# Side-chain swaps in an antibody Fv against an RNA polymerase sigma factor

The starting design is an antibody Fv that sits on a helical face of an RNA polymerase sigma factor from Alteromonadales.

Target: MDIIESKLIAKVIVDENHHAFAKLVNLHQSQIRNYARRLCKGDNALADDISQETFITAFEKVKNYDARGSFIGWLLTICYRHFLQYIRKNKFVLNDDPIEIQITDNIEPQILIEQALYYVTHEERSAITLNSNFGHTHQEISKIMQLPIGTVKSHISRGKAKIAELLSEKNVDNSKDKKRGAA

Starting design: VH: EVQLVESGGDLVKPGGSLKLSCAASGFREEIPMPSWVRQTPDKRLEWVATIYEDGSSTYYPDTVKGRFTISRDNAKNTLYLQMSSLKSEDTAMYYCTRPGFAFFGGFGTFAYWGQGTSVTVSS VL: NIMMTQSPSSLAVSAGEKVTMNCKSSQSLSLSVSKKQSLAWYQQKPGQSPKLLIYWASTRISGVPDRFTGSGSGTDFTLTISSVQTEDLAVYYCHQYLTSSNTTFGGGTKLEIK

Predicted structure:
């Protein structure tokens, strides 16, 4: 990305510079925490856990960072890997009960869409978040999630279709054209 | 030679307002997520507010949420705490703090502390 | 909303004695993958600001003497001073930092030297 980030990474690699790494955390922690929150369906405690594990791993393994990719992309890769490890270890934590969308008359459209993301698979949720919120290409998402590019495209397409259908039928009041028109 | 210096503590009547400042020096580069922590007269420590380095997110416990606002001016390397609707329970020594490297991904320990500024809320 | 309970609230010992103080949380402080314990210990000497001694339950900050040992996991933690020095007169606080929106301190243990 930029010269400032590259200098910070070099300081961490060369002498385990804790202040340089703290600055890297500050640059990226909002994005990593927001990604983790979406993965975890709004479970903030779990998202903070996974976010902290992401940066612990990044500090320990920064010498393995491939500068040909973006640093945020590398962090997202670690974050997704930790999330997958968590759900494998705790199979019954994330996918049990249906999450009711709490629709009020004045709910912000971004919040409504975020709640709708909880009804898709975690692969669909991850791919949509990385594409729509982070602006990553399908190729970059393929690398982050370690999935074939066709699979990434399928997750995004199916997930967006499911969200659109959900919002058109699930009590998105009689002004559903308003919400669809804003997209 | 990191230094954090709080100022602005005073005697205030209930319902009043006060703005605390914390000037930082000796940092070559920014430390993430500075915070305010207070110590009440019975010596209990209470976290009060945290702000991200870029000001994008703020966090507060329920005891002060809606009454206190943390902010920062990165050009002046200064942290602020705007307090309003003050109560006698807000009487405390207010410390400015910053984390070390010990906590990645958001919230961490309070590694650097100032000397504190005293706030008394009394009629 | 994680409650932190310290015991005892105070104690007095002679220099050279071993001291153990306890901290209990209302829920586990363990991170899910690394199993690091989100628990810190602070020392506050009279008239001074708190000073971070230990993080991750057992990792000493650089410059903290070896006589200070933190241990424990899950919900039960201890701070041990193996041979108390006169300069250790302080209040000791435990602190949980599991999430960014909920960080709390124990009530403190006051250590006095006879």
């Amino acid at each position: 990305m930029d010269i400032i980030e590259s200098k910070l990474i070099a300081k961490v690699i060369v002498d385990e510079n804790h202040h340089a790494f703290a600055k890297l955390v500050n640059l990226h922690q909002s994005q990593i925490r927001n990604y983790a929150r979406r993965l975890c369906k709004g479970d903030n405690a779990l998202a903070d856990d996974i976010s902290q594990e992401t940066f612990i791993t990044a500090f320990e393994k920064v010498k393995n960072y491939d500068a040909r990719g973006s640093f945020i992309g590398w962090l997202l890769t670690i974050c997704y890997r930790h999330f997958l490890q968590y759900i494998r270890k705790n199979k019954f934590v994330l996918n049990d009960d249906p999450i009711e969308i709490q629709i009020t008359d004045n709910i912000e459209p971004q919040i409504l869409i975020e709640q709708a993301l909880y009804y898709v698979t975690h692969e669909e949720r991850s791919a949509i978040t990385l594409n729509s919120n982070f602006g990553h290409t399908h190729q970059e998402i393929s690398k982050i999630m370690q999935l074939p590019i066709g699979t990434v495209k399928s997750h995004i397409s199916r997930g967006k279709a499911k969200i659109a259908e959900l919002l058109s039928e699930k009590n998105v009041d009689n002004s559903k054209d308003k919400k669809r028109g804003a997209a | 030679e990191v230094q954090l210096v709080e100022s602005g503590g005073d005697l205030v009547k209930p319902g009043g307002s006060l703005k605390l400042s914390c000037a930082a020096s000796g940092f070559r580069e920014e430390i993430p997520m500075p915070s305010w922590v207070r110590q009440t007269p019975d010596k209990r420590l209470e976290w009060v507010a945290t702000i991200y380095e870029d000001g994008s997110s703020t966090y507060y416990p329920d005891t002060v949420k809606g009454r206190f606002t943390i902010s920062r001016d990165n050009a002046k390397n200064t942290l602020y705490l705007q307090m309003s609707s003050l109560k006698s329970e807000d009487t405390a020594m207010y410390y400015c703090t910053r984390p070390g490297f010990a906590f990645f991904g958001g919230f961490g320990t309070f590694a650097y502390w100032g000397q504190g500024t005293s706030v008394t809320v009394s009629s | 909303n994680i409650m932190m309970t310290q015991s005892p609230s105070s104690l007095a010992v002679s220099a050279g004695e071993k001291v153990t103080m306890n901290c209990k949380s209302s829920q586990s402080l363990s991170l899910s993958v690394s199993k690091k314990q989100s628990l810190a210990w602070y020392q506050q000497k009279p008239g001074q600001s708190p000073k971070l001694l230990i993080y991750w339950a057992s990792t000493r900050i650089s410059g903290v003497p070896d006589r200070f040992t933190g241990s424990g996991s899950g919900t039960d933690f201890t701070l041990t001073i193996s041979s108390v020095q006169t300069e250790d007169l302080a209040v000791y606080y435990c602190h949980q930092y599991l999430t960014s929106s909920n960080t709390t301190f124990g009530g403190g243990t006051k250590l006095e030297i006879k």

All structures and changes in binding described here are predictions, not measurements. Binder residues carry H: (heavy chain) or L: (light chain), target residues have no prefix, and numbering runs sequentially along each chain.

In CDR-H3, H:F104 rests on a hydrophobic patch of F21, V25, F55, I56 and F59. Polar contacts lie around it: CDR-H2 hydrogen-bonds to R33, CDR-L1 to D49 and E53, and CDR-L3 to R33 and D48. Each design is made from the best so far, called the working design, and compared with it.

## Design 1: H:E53→G

Note on H:E53→G: predicted binding goes up sharply. This CDR-H2 glutamate only grazes N26, and glycine makes no stable contact. The pose shifts, however, letting H:R28 and H:E29 hydrogen-bond to H19. Removing the side chain may allow the Fv to settle differently. This becomes the working design.

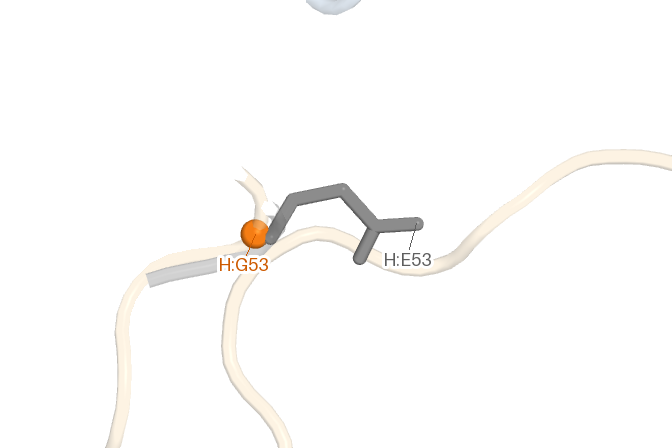
H:E53→G, with the old side chain gray and the new residue orange; target residues, blue in close-ups, are too distant to appear here. Each close-up shows one of several predicted models, with close polar atoms joined by dashes; the description keeps to bonds found in a majority of the models.

## Design 2: H:S57→D/H:G105→I/L:S101→D

Introducing these swaps increases predicted affinity. In CDR-H2, H:D57 trades serine's hydrogen bonds for salt bridges with R33 and R37. In CDR-H3, where glycine only brushed V25, H:I105 lies against S51, Q52 and F55 and makes a backbone hydrogen bond to Q52. These gains plausibly outweigh placing L:D101 near the like charge of D48. All three carry forward.

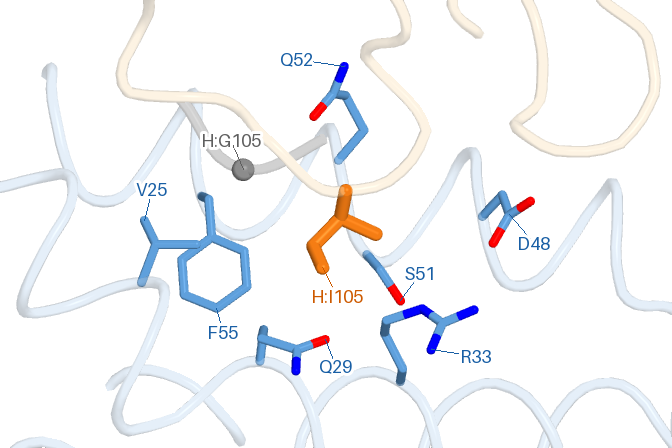
H:G105→I among target residues including S51, Q52 and F55.

## Design 3: H:A102→L/L:K36→R/L:T99→L

Adding these swaps should make binding much weaker. H:L102 still touches H18, L:L99 still touches A45, and L:R36 keeps I56 while gaining a salt bridge to E60. The contacts do not explain the loss, and the swaps are dropped.

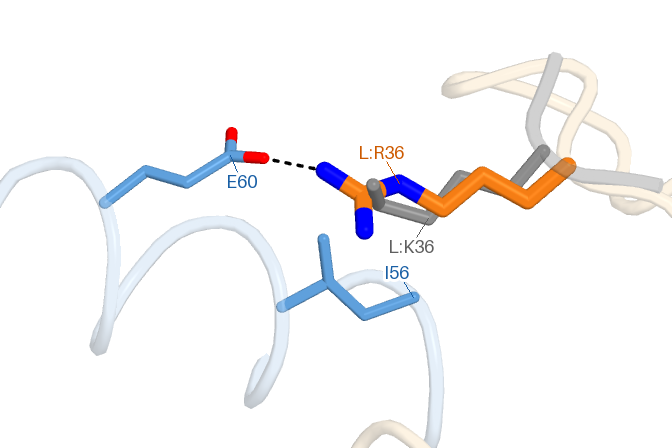
L:K36→R beside target I56 and E60.

## Design 4: H:D57→W/H:I105→N/H:F107→T

Predicted binding goes down steeply with this set. Tryptophan lies against R33 and R37 but cannot pair with their charges. Polar H:N105 gives up isoleucine's hold on S51, Q52 and F55, and H:T107 loses a faint touch on Q52. Either of the first two losses could be costly. The working design stands.

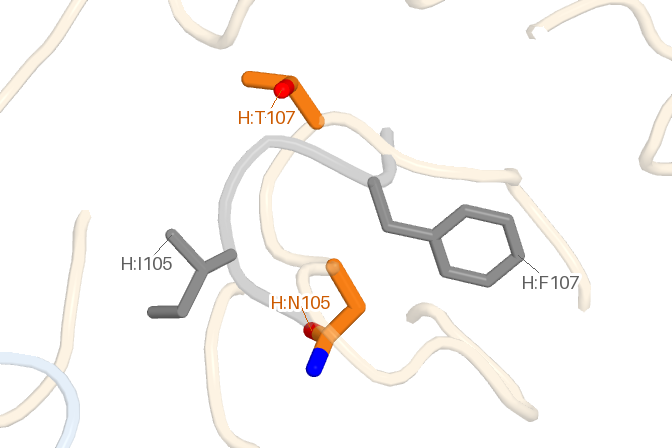
H:I105→N/H:F107→T, with the old binder overlaid on the new pose and no target residue in range.

## Design 5: H:A102→S/H:I105→S/L:L31→D

Introducing this trio greatly decreases predicted affinity. The old nonpolar side chains touch H18, the F55 area and E53, respectively. The variant has no reliable pose, so lost packing and repulsion between L:D31 and E53 are only possible explanations. None is kept.

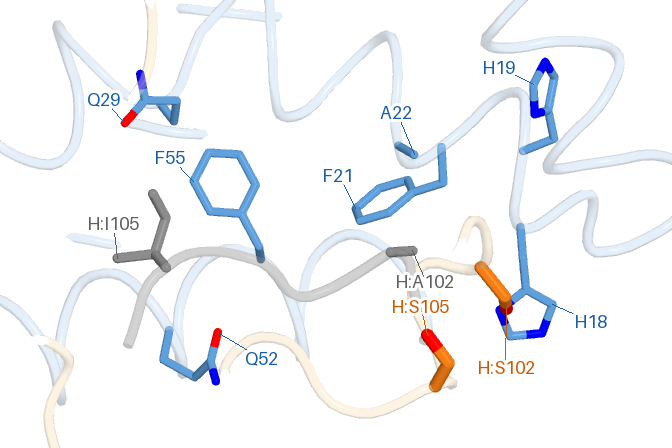
H:A102→S/H:I105→S laid onto the earlier pose, near target H18, Q52 and F55.

## Design 6: H:Y52→Q/H:D57→E/L:L31→Y

These swaps should make binding far weaker. Glutamine loses most of the aromatic ring's packing against Q29 and R33. H:E57 keeps its charge but bridges only to R37, suggesting that side-chain length matters too. L:Y31 touches Q52 as well as E53 without rescuing the set, which is discarded.

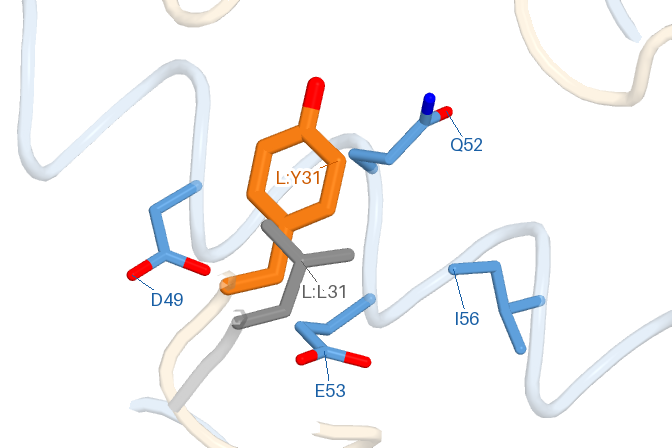
L:L31→Y with target D49, Q52, E53 and I56.

## Design 7: H:R28→L/H:G106→S/L:L31→Y

Note on this combination: modelled binding falls sharply. Both heavy-chain positions have little target contact before or after, while L:Y31 meets D49 instead of E53. The pose shifts, and H:E30 gains a salt bridge to K23, but L:S32 and L:V33 lose hydrogen bonds to the D49/E53 pair. That loosening of CDR-L1 may explain the drop. The working design is unchanged.

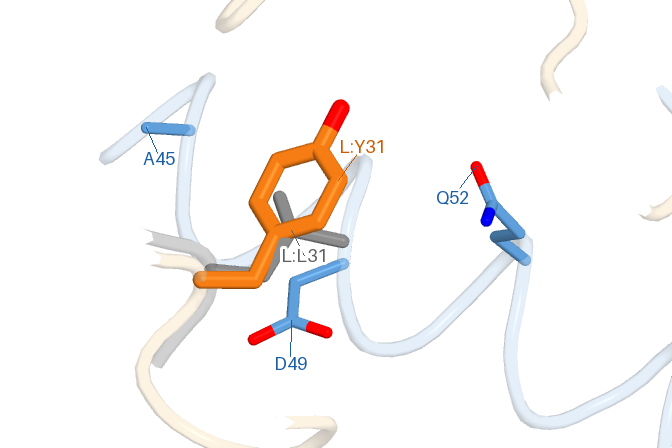
L:L31→Y in the new pose, with target A45, D49 and Q52.

## Design 8: H:D57→L/L:V33→L/L:T99→D

Introducing these swaps strongly lowers computed affinity. L:L33 extends its packing to Q85, but H:L57 forfeits both arginine salt bridges, and L:D99 brings another negative charge near D48. The electrostatic costs appear to exceed the extra packing, and nothing carries forward.

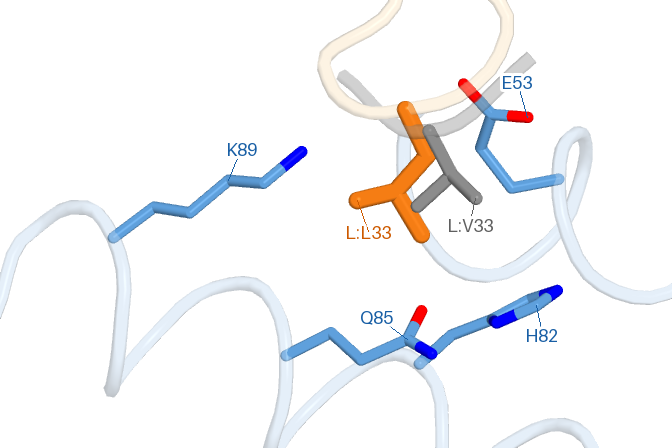
L:V33→L with target E53, H82, Q85 and K89.

## Design 9: H:R28→D/H:G106→L/L:T99→S

Adding these swaps should make binding tighter. Where glycine only skimmed Q52, H:L106 covers S51, Q52 and F55 and forms a backbone hydrogen bond to Q52, taking over the role of H:I105. L:S99 contacts D48 instead of A45, H:D28 has no lasting contact, and L:W56 now reaches Q52. Leucine's fit is an appealing explanation, though it is not tested alone. This is the new working design.

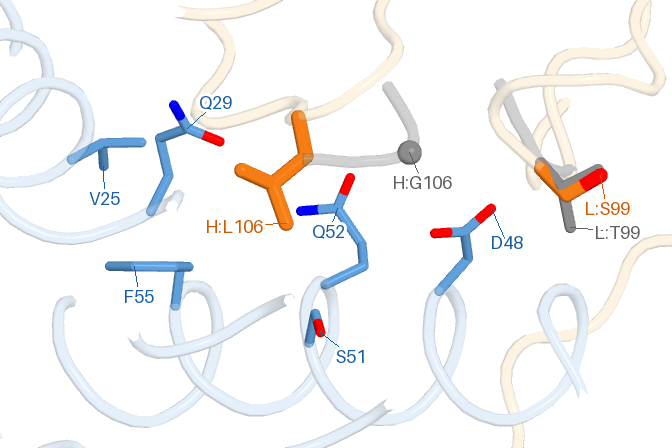
H:G106→L/L:T99→S in the new pose, near target D48, S51, Q52 and F55.

## Design 10: H:Y52→N/H:D54→N/L:S32→R

With this set, predicted binding goes down. H:N52 loses the ring's packing on R33, while H:N54, like the aspartate before it, has no stable contact. L:R32 reaches D43 for a salt bridge and leans on L46 and Y86. But the pose shifts, breaking the H:D57 bridge to R33 and the L:V33 backbone bond to E53. The new contacts seem a poor trade and are not kept.

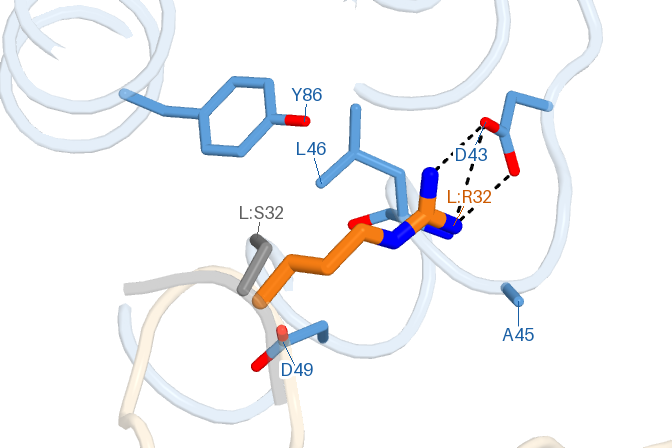
L:S32→R in the new pose, with target D43, L46, D49 and Y86.

## Design 11: H:F103→G

Introducing H:F103→G leaves predicted affinity about the same. Although this CDR-H3 ring touches Q52 in the starting design, it has no persistent contact in the working design, and neither does glycine. It seems dispensable, but with no gain the phenylalanine stays.

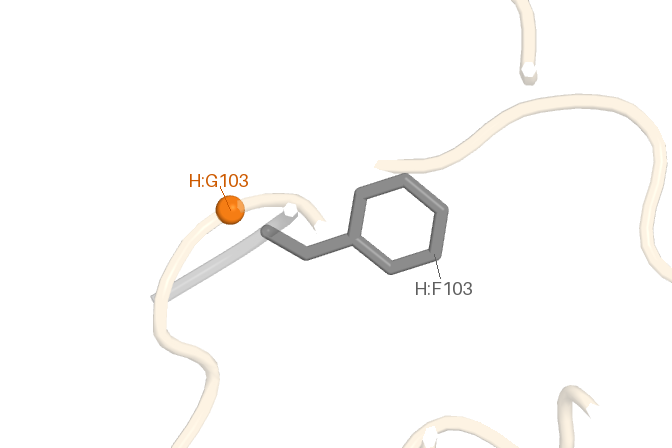
H:F103→G, with no target residue close enough to draw.

## Design 12: H:E29→D/H:Y52→W/H:F107→L

Adding this trio should weaken binding. H:W52 retains R33 and adds Q29, and H:L107 retains D48 and adds a backbone bond to Q52. However, the shorter H:D29 in CDR-H1 loses the salt bridge to K23, and L:W56 slips off Q52. Those losses may dominate. The working design stands.

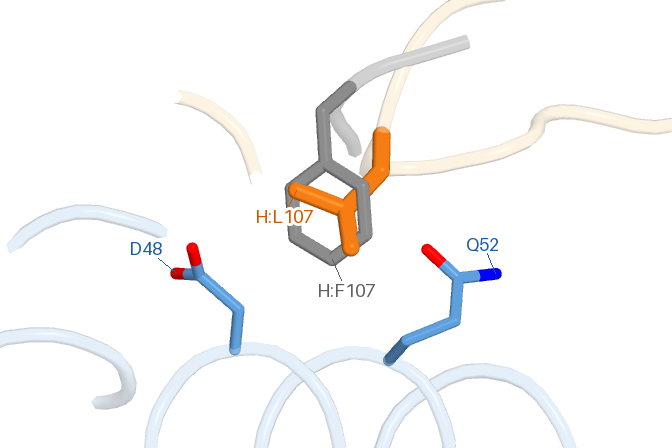
H:F107→L beside target D48 and Q52.

## Design 13: H:D57→Y/H:I105→G/L:L31→Y

Note on these swaps: expected binding drops a long way. No dependable pose emerges to explain it. Tyrosine cannot replace the H:D57 salt bridges, glycine may loosen CDR-H3 even though H:I105 now only grazes Q52, and L:Y31 may crowd the loop beside E53. All are dropped.

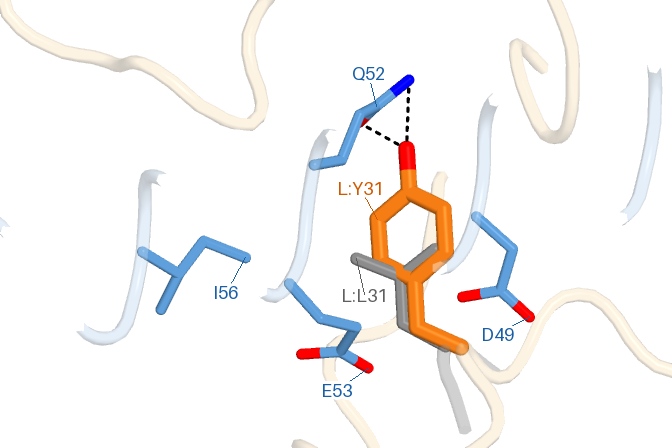
L:L31→Y shown with target D49, Q52, E53 and I56.

## Design 14: H:F104→I/L:L31→D/L:W56→S

Introducing this set greatly reduces modelled affinity. In the working design, H:F104 rests on F21 and F59, L:L31 on E53, and L:W56 of CDR-L2 on Q52 and I56. Removing two aromatic rings and putting an acid by E53 could each hurt, but the new pose is too uncertain to say. The set is discarded.

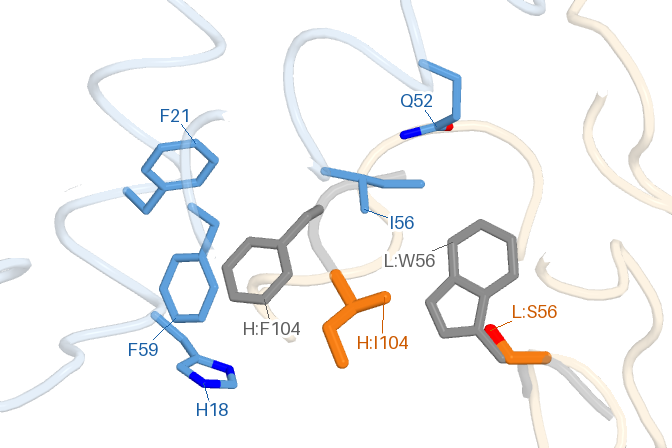
H:F104→I/L:W56→S laid onto the earlier pose, near target F21, Q52, I56 and F59.

## Design 15: H:E29→T/H:E30→S/L:S100→K

These swaps should make binding weaker. H:T29 loses the K23 salt bridge, and H:S30 gains only glancing contacts. L:K100 exchanges serine's hydrogen bonds to D48 for a salt bridge but sits near the positive R33. H:D57 also loses R37, so the charge pairing looks poorer overall, despite a new bridge from L:K36 to E60. None is kept.

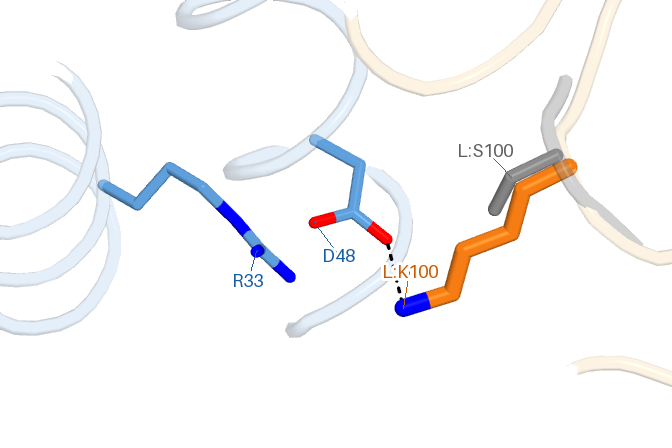
L:S100→K in the new pose, with target R33 and D48.

## Design 16: L:S32→R

Note on L:S32→R alone: predicted binding goes down. Arginine keeps the backbone bond to E53 and gains packing and a hydrogen bond at Y86, but gives up serine's bonds to D49. Even beside acidic residues, a small hydrogen-bonding group seems to fit better than a long positive one. Serine stays.

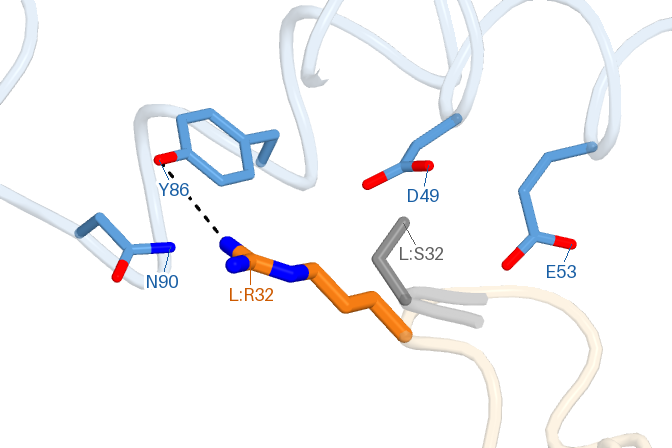
L:S32→R with target D49, E53, Y86 and N90.

## The resulting design

Design 9 is the best overall and is predicted to bind far better than the start, with a confidently modelled interface. It carries H:R28→D/H:E53→G/H:S57→D/H:G105→I/H:G106→L/L:T99→S/L:S101→D.

Final design: VH: EVQLVESGGDLVKPGGSLKLSCAASGFDEEIPMPSWVRQTPDKRLEWVATIYGDGSDTYYPDTVKGRFTISRDNAKNTLYLQMSSLKSEDTAMYYCTRPGFAFFILFGTFAYWGQGTSVTVSS VL: NIMMTQSPSSLAVSAGEKVTMNCKSSQSLSLSVSKKQSLAWYQQKPGQSPKLLIYWASTRISGVPDRFTGSGSGTDFTLTISSVQTEDLAVYYCHQYLSSDNTTFGGGTKLEIK

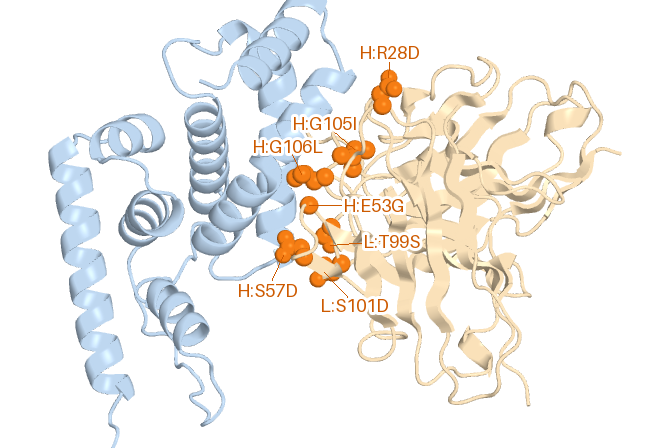
The whole final complex, with the target pale blue, the binder pale orange and side chains that differ from the start as orange spheres.

## What this target wants from a binder

The predictions favor a hydrophobic center: aromatic H:F104 on F21 and F59, aliphatic H:L106 on S51, Q52 and F55, and L:W56 on Q52 and I56. On the basic side, they favor acids of suitable reach, with H:D57 pairing with R33 and R37 and H:E29 with K23, while H:Y52 lies against R33. On the acidic side, they favor small hydrogen-bonding residues: L:S32 and L:S34, together with the L:V33 backbone, hold D49 and E53, and L:S100 holds D48.

Single swaps support glycine over glutamate at H:53 and serine over arginine at L:32, and suggest that the H:F103 ring matters little. The other preferences are inferred from contacts and grouped swaps. With that caution, the predictions argue against replacing H:D57, H:E29, H:Y52, H:I105 or L:L31, stripping out the central aromatic rings, or adding a salt bridge at the expense of the CDR-L1 hydrogen bonds.